User: The target is a MerR family transcriptional regulator from Flavobacteriaceae.

Target sequence: MDTQLIHLNDFCTSYEIEITFITELYNYDIIELKRVDDHQFIPLEELPKVEKMVRLHQDLNINIEGLEAVHQLLERNSAMQEELRLLKQKLNRLDAI

Starting nanobody, numbered sequentially along the chain: QVQLVESGGGLVQAGGSLRLSCAASGFTVSDYYMAWYRQAPGKQRELVAAILHSGLKAYADFVKGRFTISRGNAKNTVYLQMNSLSVEDTAVYYCATDIDLFSRRGPDYWGQGTQVTVSS

Modelled complex:
């Protein structure tokens, strides 16, 4: 189980983004953060998602409310794709002659 | 067309070193999240190391400073330098990337894997 953490300040400096943007992602339940004492950290497993949200914001000018909508739609799409996969799997078993 | 091809695995004595390579095509490695994962028999695939678009590096706790991820931009290749190997590092190592900004989670593309076997 991965326990390595990235300090929020280091991430934000590296991407030239305000810490308040990342904490808003957390406040909208888009990402997870861990607090240790007075410091906030990004869990290792969250890094790809956090980076994607930052890139959508910086490269496509999507604000925090738009990112929340994107997040919700991606979650629904993933759930639908999994349901479709399971139904296709079930259908393939029924295709026996 | 995105492809990732791992190489550099093999049999090595405990305490030894290996350098894994992941040659990428269809995209530029420095523009995206790149990572190494591993999967031992009967276990789930686990993250080993990652390098972010910005160049920020992250490592799983079990690495304990023994491994280093890096990029070779001229060869469009990501490396994993593995030192002080132990039997517990025996696994298939996979290179992975996350290119699709609209994907919900996790890496989009995976290599075929390269076997690392550490003998005592």
């Amino acid at each position: 189980m991965d326990t390595q953490l990235i300090h929020l300040n280091d991430f934000c400096t590296s991407y030239e983004i305000e810490i308040t943007f990342i904490t808003e992602l957390y406040n909208y339940d888009i990402i997870e953060l861990k607090r240790v004492d007075d410091h906030q950290f990004i869990p290792l497993e969250e890094l790809p998602k956090v980076e994607k949200m930052v890139r959508l914001h910086q490269d496509l000018n999507i604000n925090i409310e738009g990112l929340e909508a994107v997040h919700q739609l991606l979650e629904r799409n993933s759930a639908m794709q999994e349901e479709l996969r399971l139904l296709k799997q079930k259908l393939n078993r029924l295709d026996a002659i | 067309q995105v492809q990732l091809v791992e190489s550099g695995g093999g049999l090595v004595q405990a305490g030894g070193s290996l350098r894994l390579s992941c040659a990428a095509s269809g995209f530029t490695v420095s523009d995206y999240y790149m990572a190494w994962y591993r999967q031992a028999p009967g276990k789930q695939r686990e993250l080993v190391a990652a390098i972010l678009h910005s160049g920020l590096k992250a490592y799983a706790d079990f690495v304990k400073g023994r491994f280093t991820i890096s990029r070779g931009n001229a060869k469009n290749t990501v490396y994993l330098q593995m030192n002080s190997l132990s039997v517990e590092d025996t696994a298939v190592y996979y290179c992975a990337t996350d290119i699709d900004l609209f994907s919900r989670r996790g890496p989009d593309y995976w290599g075929q894997g390269t076997q690392v076997t550490v003998s005592s």

All structures and binding effects here are model predictions, so experiments might show otherwise.

The binder's CDR3 Arg104 lies against target Leu74, forms a salt bridge with Glu75 and hydrogen-bonds to Ser78. Should I prioritize Arg104→Lys?

Expert: No particular reason to; predicted binding is about the same. Lysine keeps only a contact with target Ser78, so a long, positive side chain may suffice.

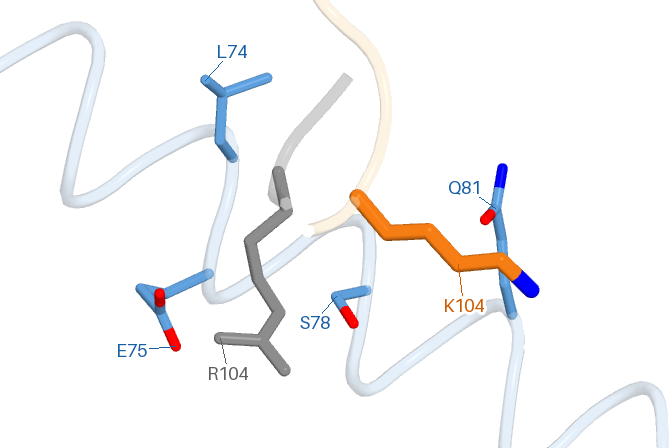
Arg104→Lys, with the old side chain gray, the new one orange, and target Leu74, Glu75, Ser78 and Gln81 blue. The close-ups each come from a single predicted structure, whose polar contacts are dashed; the text counts only contacts that most of the models share.

User: Does Ala58→Phe, where CDR2 meets target Ile6, weaken or strengthen the grip?

Expert: It weakens the predicted grip. The ring cannot be placed reliably, so crowding is only a possible explanation.

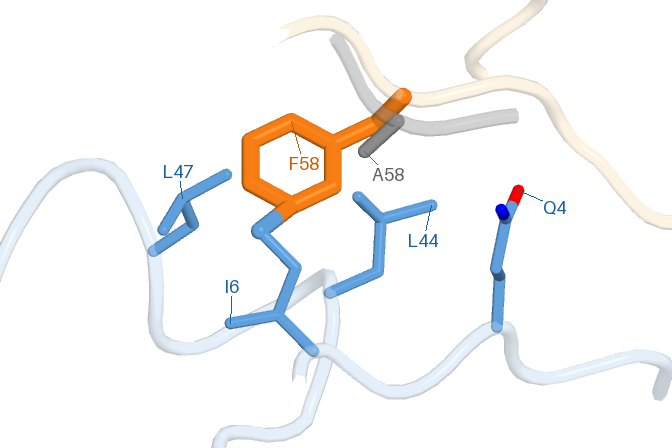
Ala58→Phe beside target Gln4, Ile6, Leu44 and Leu47.

User: CDR2 Lys57 only grazes target Ile6. Which way does binding move with Lys57→Val?

Expert: Neither way appreciably, in the model. Valine's contact is equally faint, suggesting this side chain contributes little.

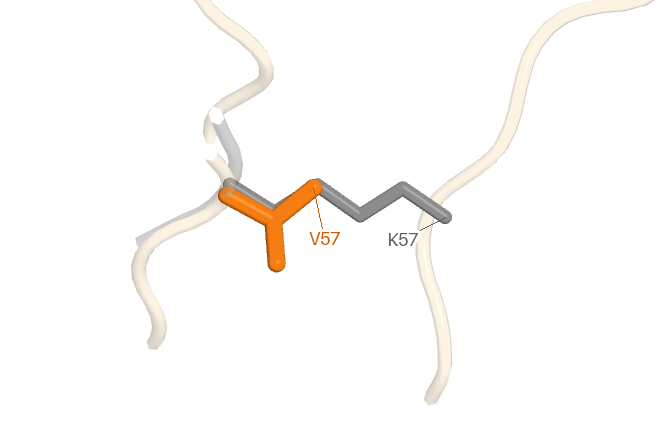
Lys57→Val, with no target residue near enough to draw.

User: CDR2 His53 makes backbone hydrogen bonds with target Tyr15 and Glu51. Is His53→Lys tolerated?

Expert: Yes, with predicted affinity essentially unchanged. Lysine keeps both bonds and leans against target Tyr15, which may preserve the fit while contacts shift elsewhere.

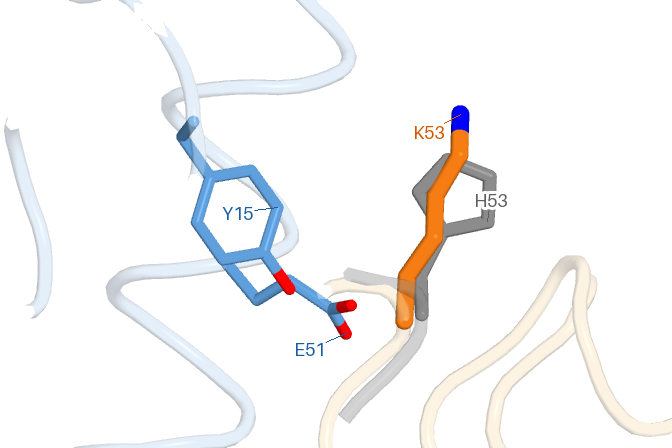
His53→Lys beside target Tyr15 and Glu51.

User: Say we put Phe102→Leu into CDR3, where the ring touches target Leu56. Gain, loss or no real change?

Expert: No real change is predicted. Leucine merely brushes target Leu74, and binder His53 loses its bond to target Tyr15. The contacts don't explain the tolerance.

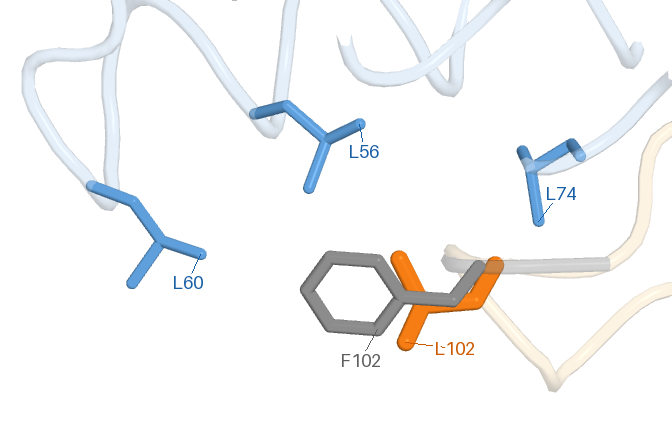
Phe102→Leu near target Leu56, Leu60 and Leu74.

User: The binder's own Leu56, in CDR2, rests against target Phe11. Does the Leu56→Ser design bind less or more avidly than the incumbent, still the starting design?

Expert: Far less avidly, by prediction. Serine's placement is uncertain, but a small polar group probably cannot cover that aromatic surface as leucine does.

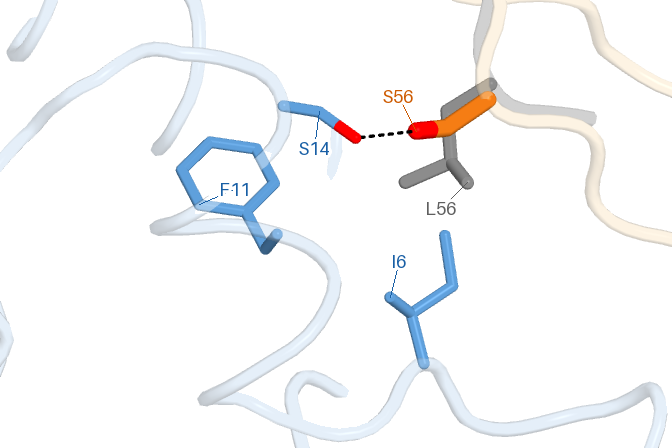
Leu56→Ser near target Ile6, Phe11 and Ser14.

User: CDR3 Arg105 has no consistent target contact. Should I prioritize Arg105→Leu?

Expert: Yes; predicted binding rises greatly, and this design becomes the incumbent. Leucine settles among target Lys49, His71, Leu74 and Glu75, with a backbone hydrogen bond to Ser78. Burying a nonpolar side chain against these helices probably anchors the loop. Among other shifts, binder Asp98 and Ile99 replace Asp31 in bonding to target Arg55.

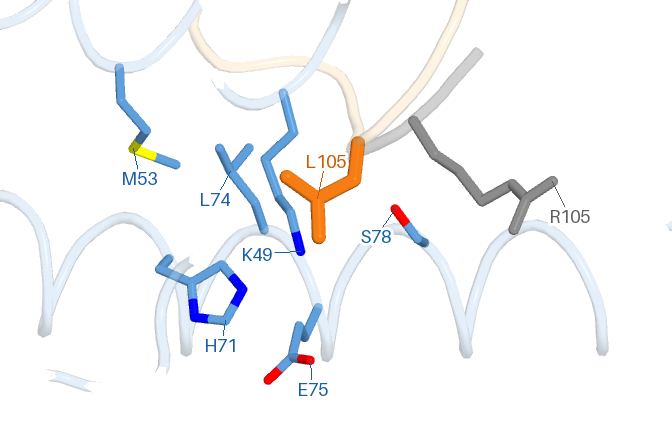
Arg105→Leu among target Lys49, His71, Leu74, Glu75 and Ser78.

User: CDR3 Asp98 has a salt bridge to target Lys52 and that backbone bond to Arg55. Does Asp98→Trp weaken or strengthen the grip?

Expert: It weakens the modelled grip sharply. Tryptophan lies against target Pro48, Glu51 and Lys52, and binder Ile99 loses its bond to target Arg55. The added bulk apparently cannot make up for the lost charge pairing.

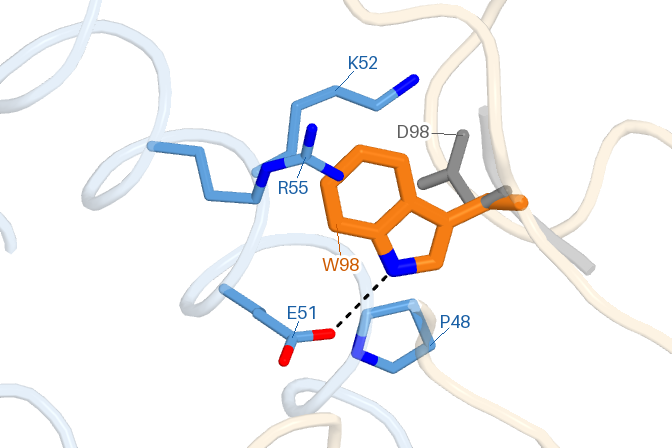
Asp98→Trp beside target Pro48, Glu51, Lys52 and Arg55.

User: Binder Arg104 now touches and hydrogen-bonds to target Gln81. Which way does binding move with Arg104→Thr?

Expert: Downward, in the prediction. Threonine makes a backbone hydrogen bond to target Lys52, but both it and binder Ser103 lose their hold on target Gln81. It may lack the necessary reach and charge.

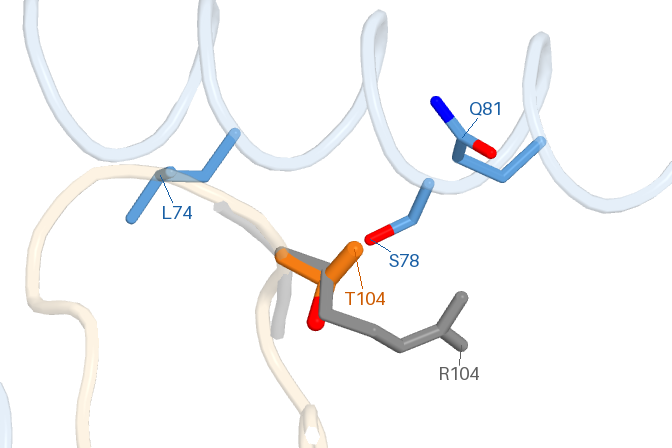
Arg104→Thr near target Leu74, Ser78 and Gln81.

User: At that same contact with target Gln81, is Arg104→Asp tolerated?

Expert: No, much of the predicted affinity is lost. Aspartate bonds to target Lys52 and Ser78, but neighboring binder residues let go of target His71, Asn77 and Gln81. Reversing the charge near target Glu75 may unsettle the loop.

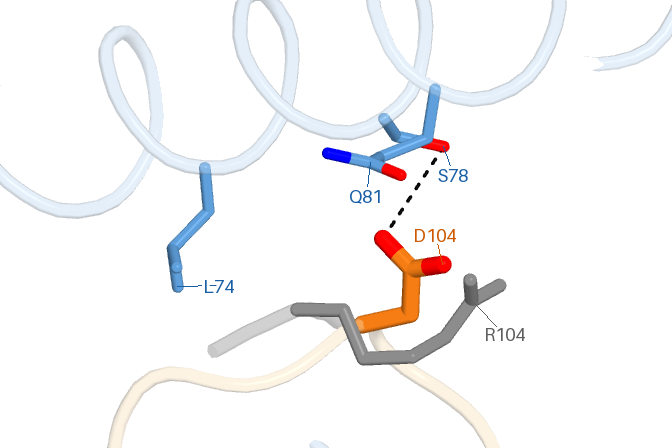
Arg104→Asp near target Leu74, Ser78 and Gln81.

User: Say we introduce Ile99→Ala, where CDR3 has a backbone bond to target Arg55. Gain, loss or no real change?

Expert: A predicted loss. Alanine makes no lasting contact, and binder Asp98 also loses its bond to target Arg55. Isoleucine's bulk may hold the loop in shape for those bonds.

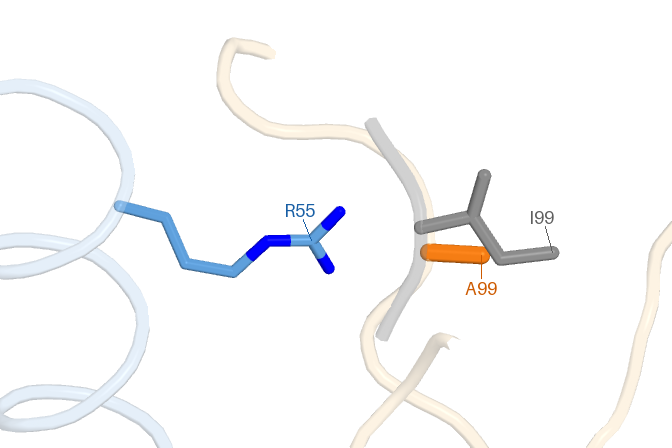
Ile99→Ala beside target Arg55.

User: CDR1 Tyr33 sits against target Pro48. Does the Tyr33→Asn design bind less or more avidly than the incumbent?

Expert: Far less avidly, as modelled. Asparagine touches target Glu51 instead, while binder His53, Ile99 and Leu105 all lose interactions. Aromatic rings stack well on proline, and this pairing probably steadies the wider interface.

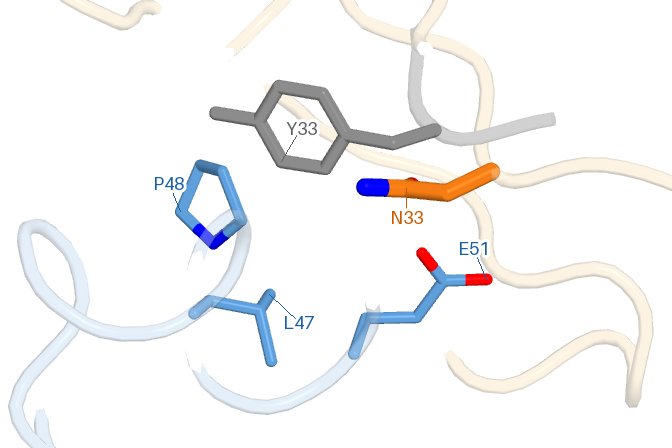
Tyr33→Asn near target Leu47, Pro48 and Glu51.

User: Should I prioritize Arg104→Phe, replacing the arginine that bonds to target Gln81?

Expert: No; predicted binding falls. The ring meets target Lys49, Lys52, Met53, His71 and Leu74, overlapping the patch binder Leu105 uses, and CDR3 loses its backbone bonds to target Arg55. The rearrangement seems to cost more than the packing returns.

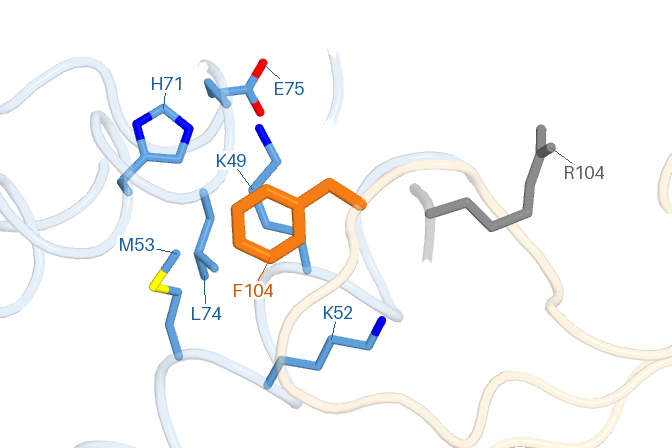
Arg104→Phe near target Lys49, Lys52, Met53, His71 and Leu74, with the old binder overlaid on the new pose.

User: CDR2 Tyr59 only skims target Gln4 and Leu44. Does Tyr59→Val weaken or strengthen the grip?

Expert: It strengthens the predicted grip, and joins Leu105 in the incumbent. Valine touches target Asp2 and pairs backbone to backbone with Thr3 and Gln4. Its branched side chain favors an extended backbone, which may suit pairing with the target's N-terminal segment.

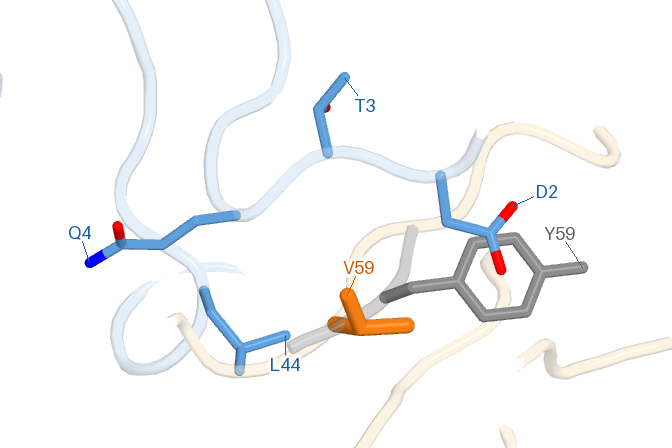
Tyr59→Val beside target Asp2, Thr3, Gln4 and Leu44.

User: Binder Arg104 now touches target Ser78 as well as bonding to Gln81. Which way does binding move with Arg104→Leu?

Expert: Downward, by prediction. Leucine turns to target Lys49, Leu74 and Glu75. Like phenylalanine, it gives up the charge and the hydrogen bond, and may compete with binder Leu105.

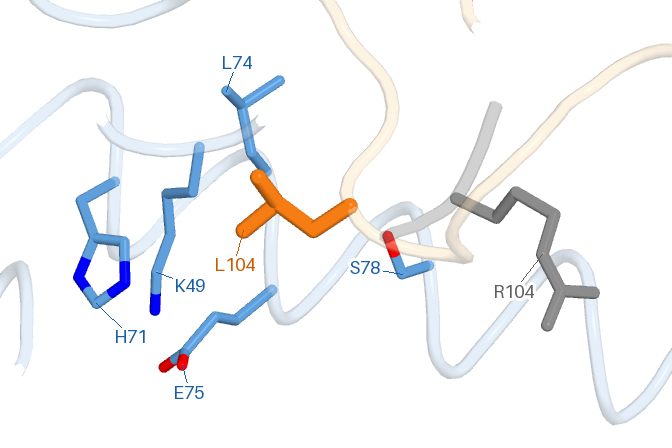
Arg104→Leu near target Lys49, Leu74, Glu75 and Ser78, with the old binder overlaid on the new pose.

User: Binder Val59 touches target Asp2 and pairs with Thr3 and Gln4. Is Val59→His tolerated?

Expert: No, predicted affinity drops. Like the earlier tyrosine, histidine only grazes target Gln4 and Leu44, without backbone pairing. Binder Asp61 also comes close to target Asp2, possibly adding repulsion.

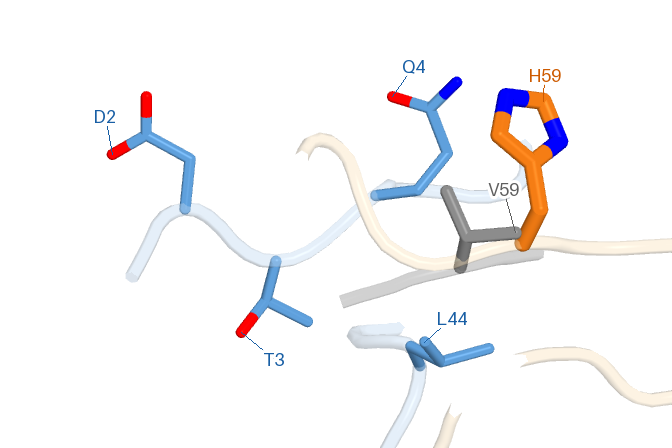
Val59→His beside target Asp2, Thr3, Gln4 and Leu44.

User: Say we introduce His53→Ser, where histidine now leans on target Tyr15 and has a backbone bond to Glu51. Gain, loss or no real change?

Expert: A predicted gain, carried into the incumbent. Serine keeps the backbone bond and adds hydrogen bonds to target Tyr15 and Glu51. Its short hydroxyl side chain seems to fit these partners better than histidine or lysine.

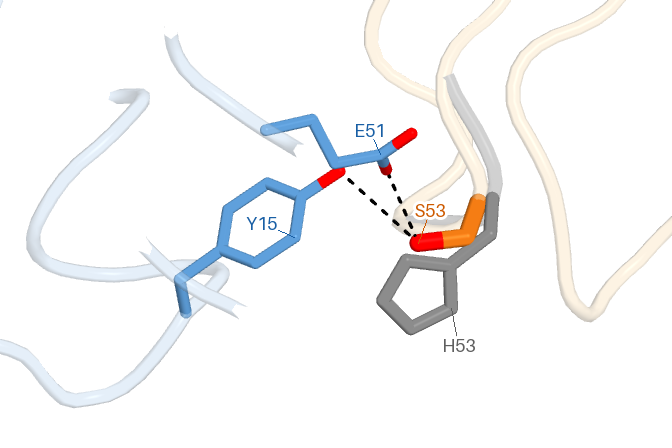
His53→Ser beside target Tyr15 and Glu51.

User: Binder Ala58 now touches target Gln4 and Ile6. Does the Ala58→Val design bind less or more avidly than the incumbent?

Expert: Less avidly, in the model. Valine reaches target Ile6, Leu44 and Leu47, but binder Val59 loses its backbone bond to target Gln4. Together with the phenylalanine result, this suggests there is little spare room.

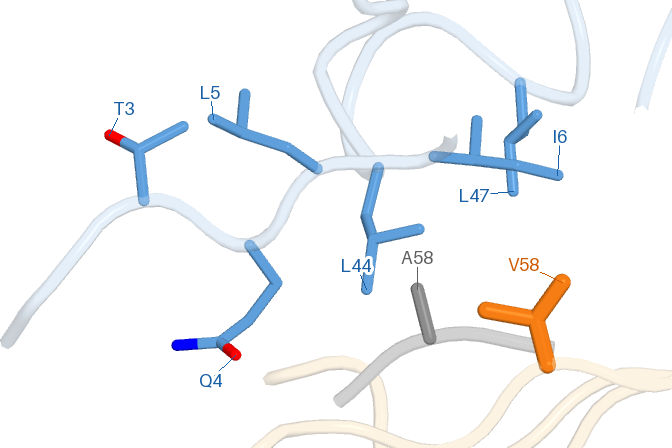
Ala58→Val among target Gln4, Ile6, Leu44 and Leu47.

User: CDR3 Leu101 rests against target Arg55 and Leu56. Should I prioritize Leu101→Trp?

Expert: No; expected binding falls. Tryptophan keeps those contacts, reaches target Asp59 and adds a backbone bond to Lys52, but binder Ile99 loses its bond to target Arg55. The larger ring may displace the loop.

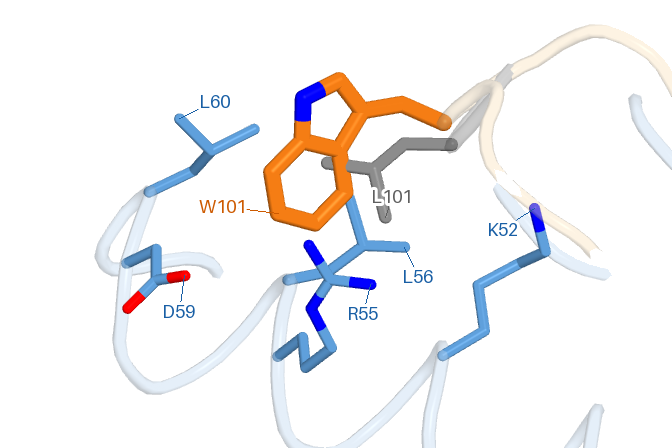
Leu101→Trp near target Lys52, Arg55, Leu56 and Asp59.

User: Which design ranks best overall?

Expert: The one carrying His53→Ser + Tyr59→Val + Arg105→Leu, which is predicted to bind far better than the start.

Its sequence: QVQLVESGGGLVQAGGSLRLSCAASGFTVSDYYMAWYRQAPGKQRELVAAILSSGLKAVADFVKGRFTISRGNAKNTVYLQMNSLSVEDTAVYYCATDIDLFSRLGPDYWGQGTQVTVSS

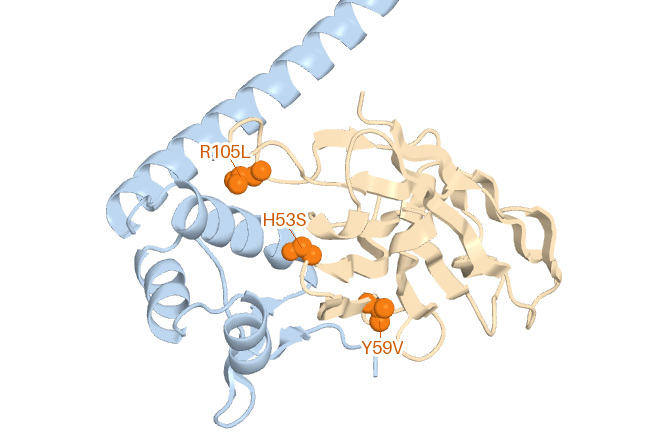
The whole final complex, with the target pale blue, the binder pale orange and the side chains that differ from the start as orange spheres.

User: What does this target want from a binder?

Expert: In CDR3, the predictions favor a nonpolar leucine at 105 against the target's helices and an acidic Asp98 paired with target Lys52. Binder Ile99 and Leu101 appear to support the loop's hold on target Arg55, while position 104 does best with a long, positive side chain.

In CDR1 and CDR2, they favor aromatic Tyr33 against target Pro48, hydrophobic Leu56 by target Phe11, and a small hydroxyl at 53 for target Tyr15 and Glu51. The binder's compact Ala58 and branched Val59 suit backbone pairing with the target's N-terminal segment.

They disfavor shrinking binder positions 33, 56 or 99, enlarging 58, 98 or 101, putting a ring at 59, and making 104 neutral or, especially, acidic. Extra packing tends not to help when it costs existing hydrogen bonds or the salt bridge to target Lys52.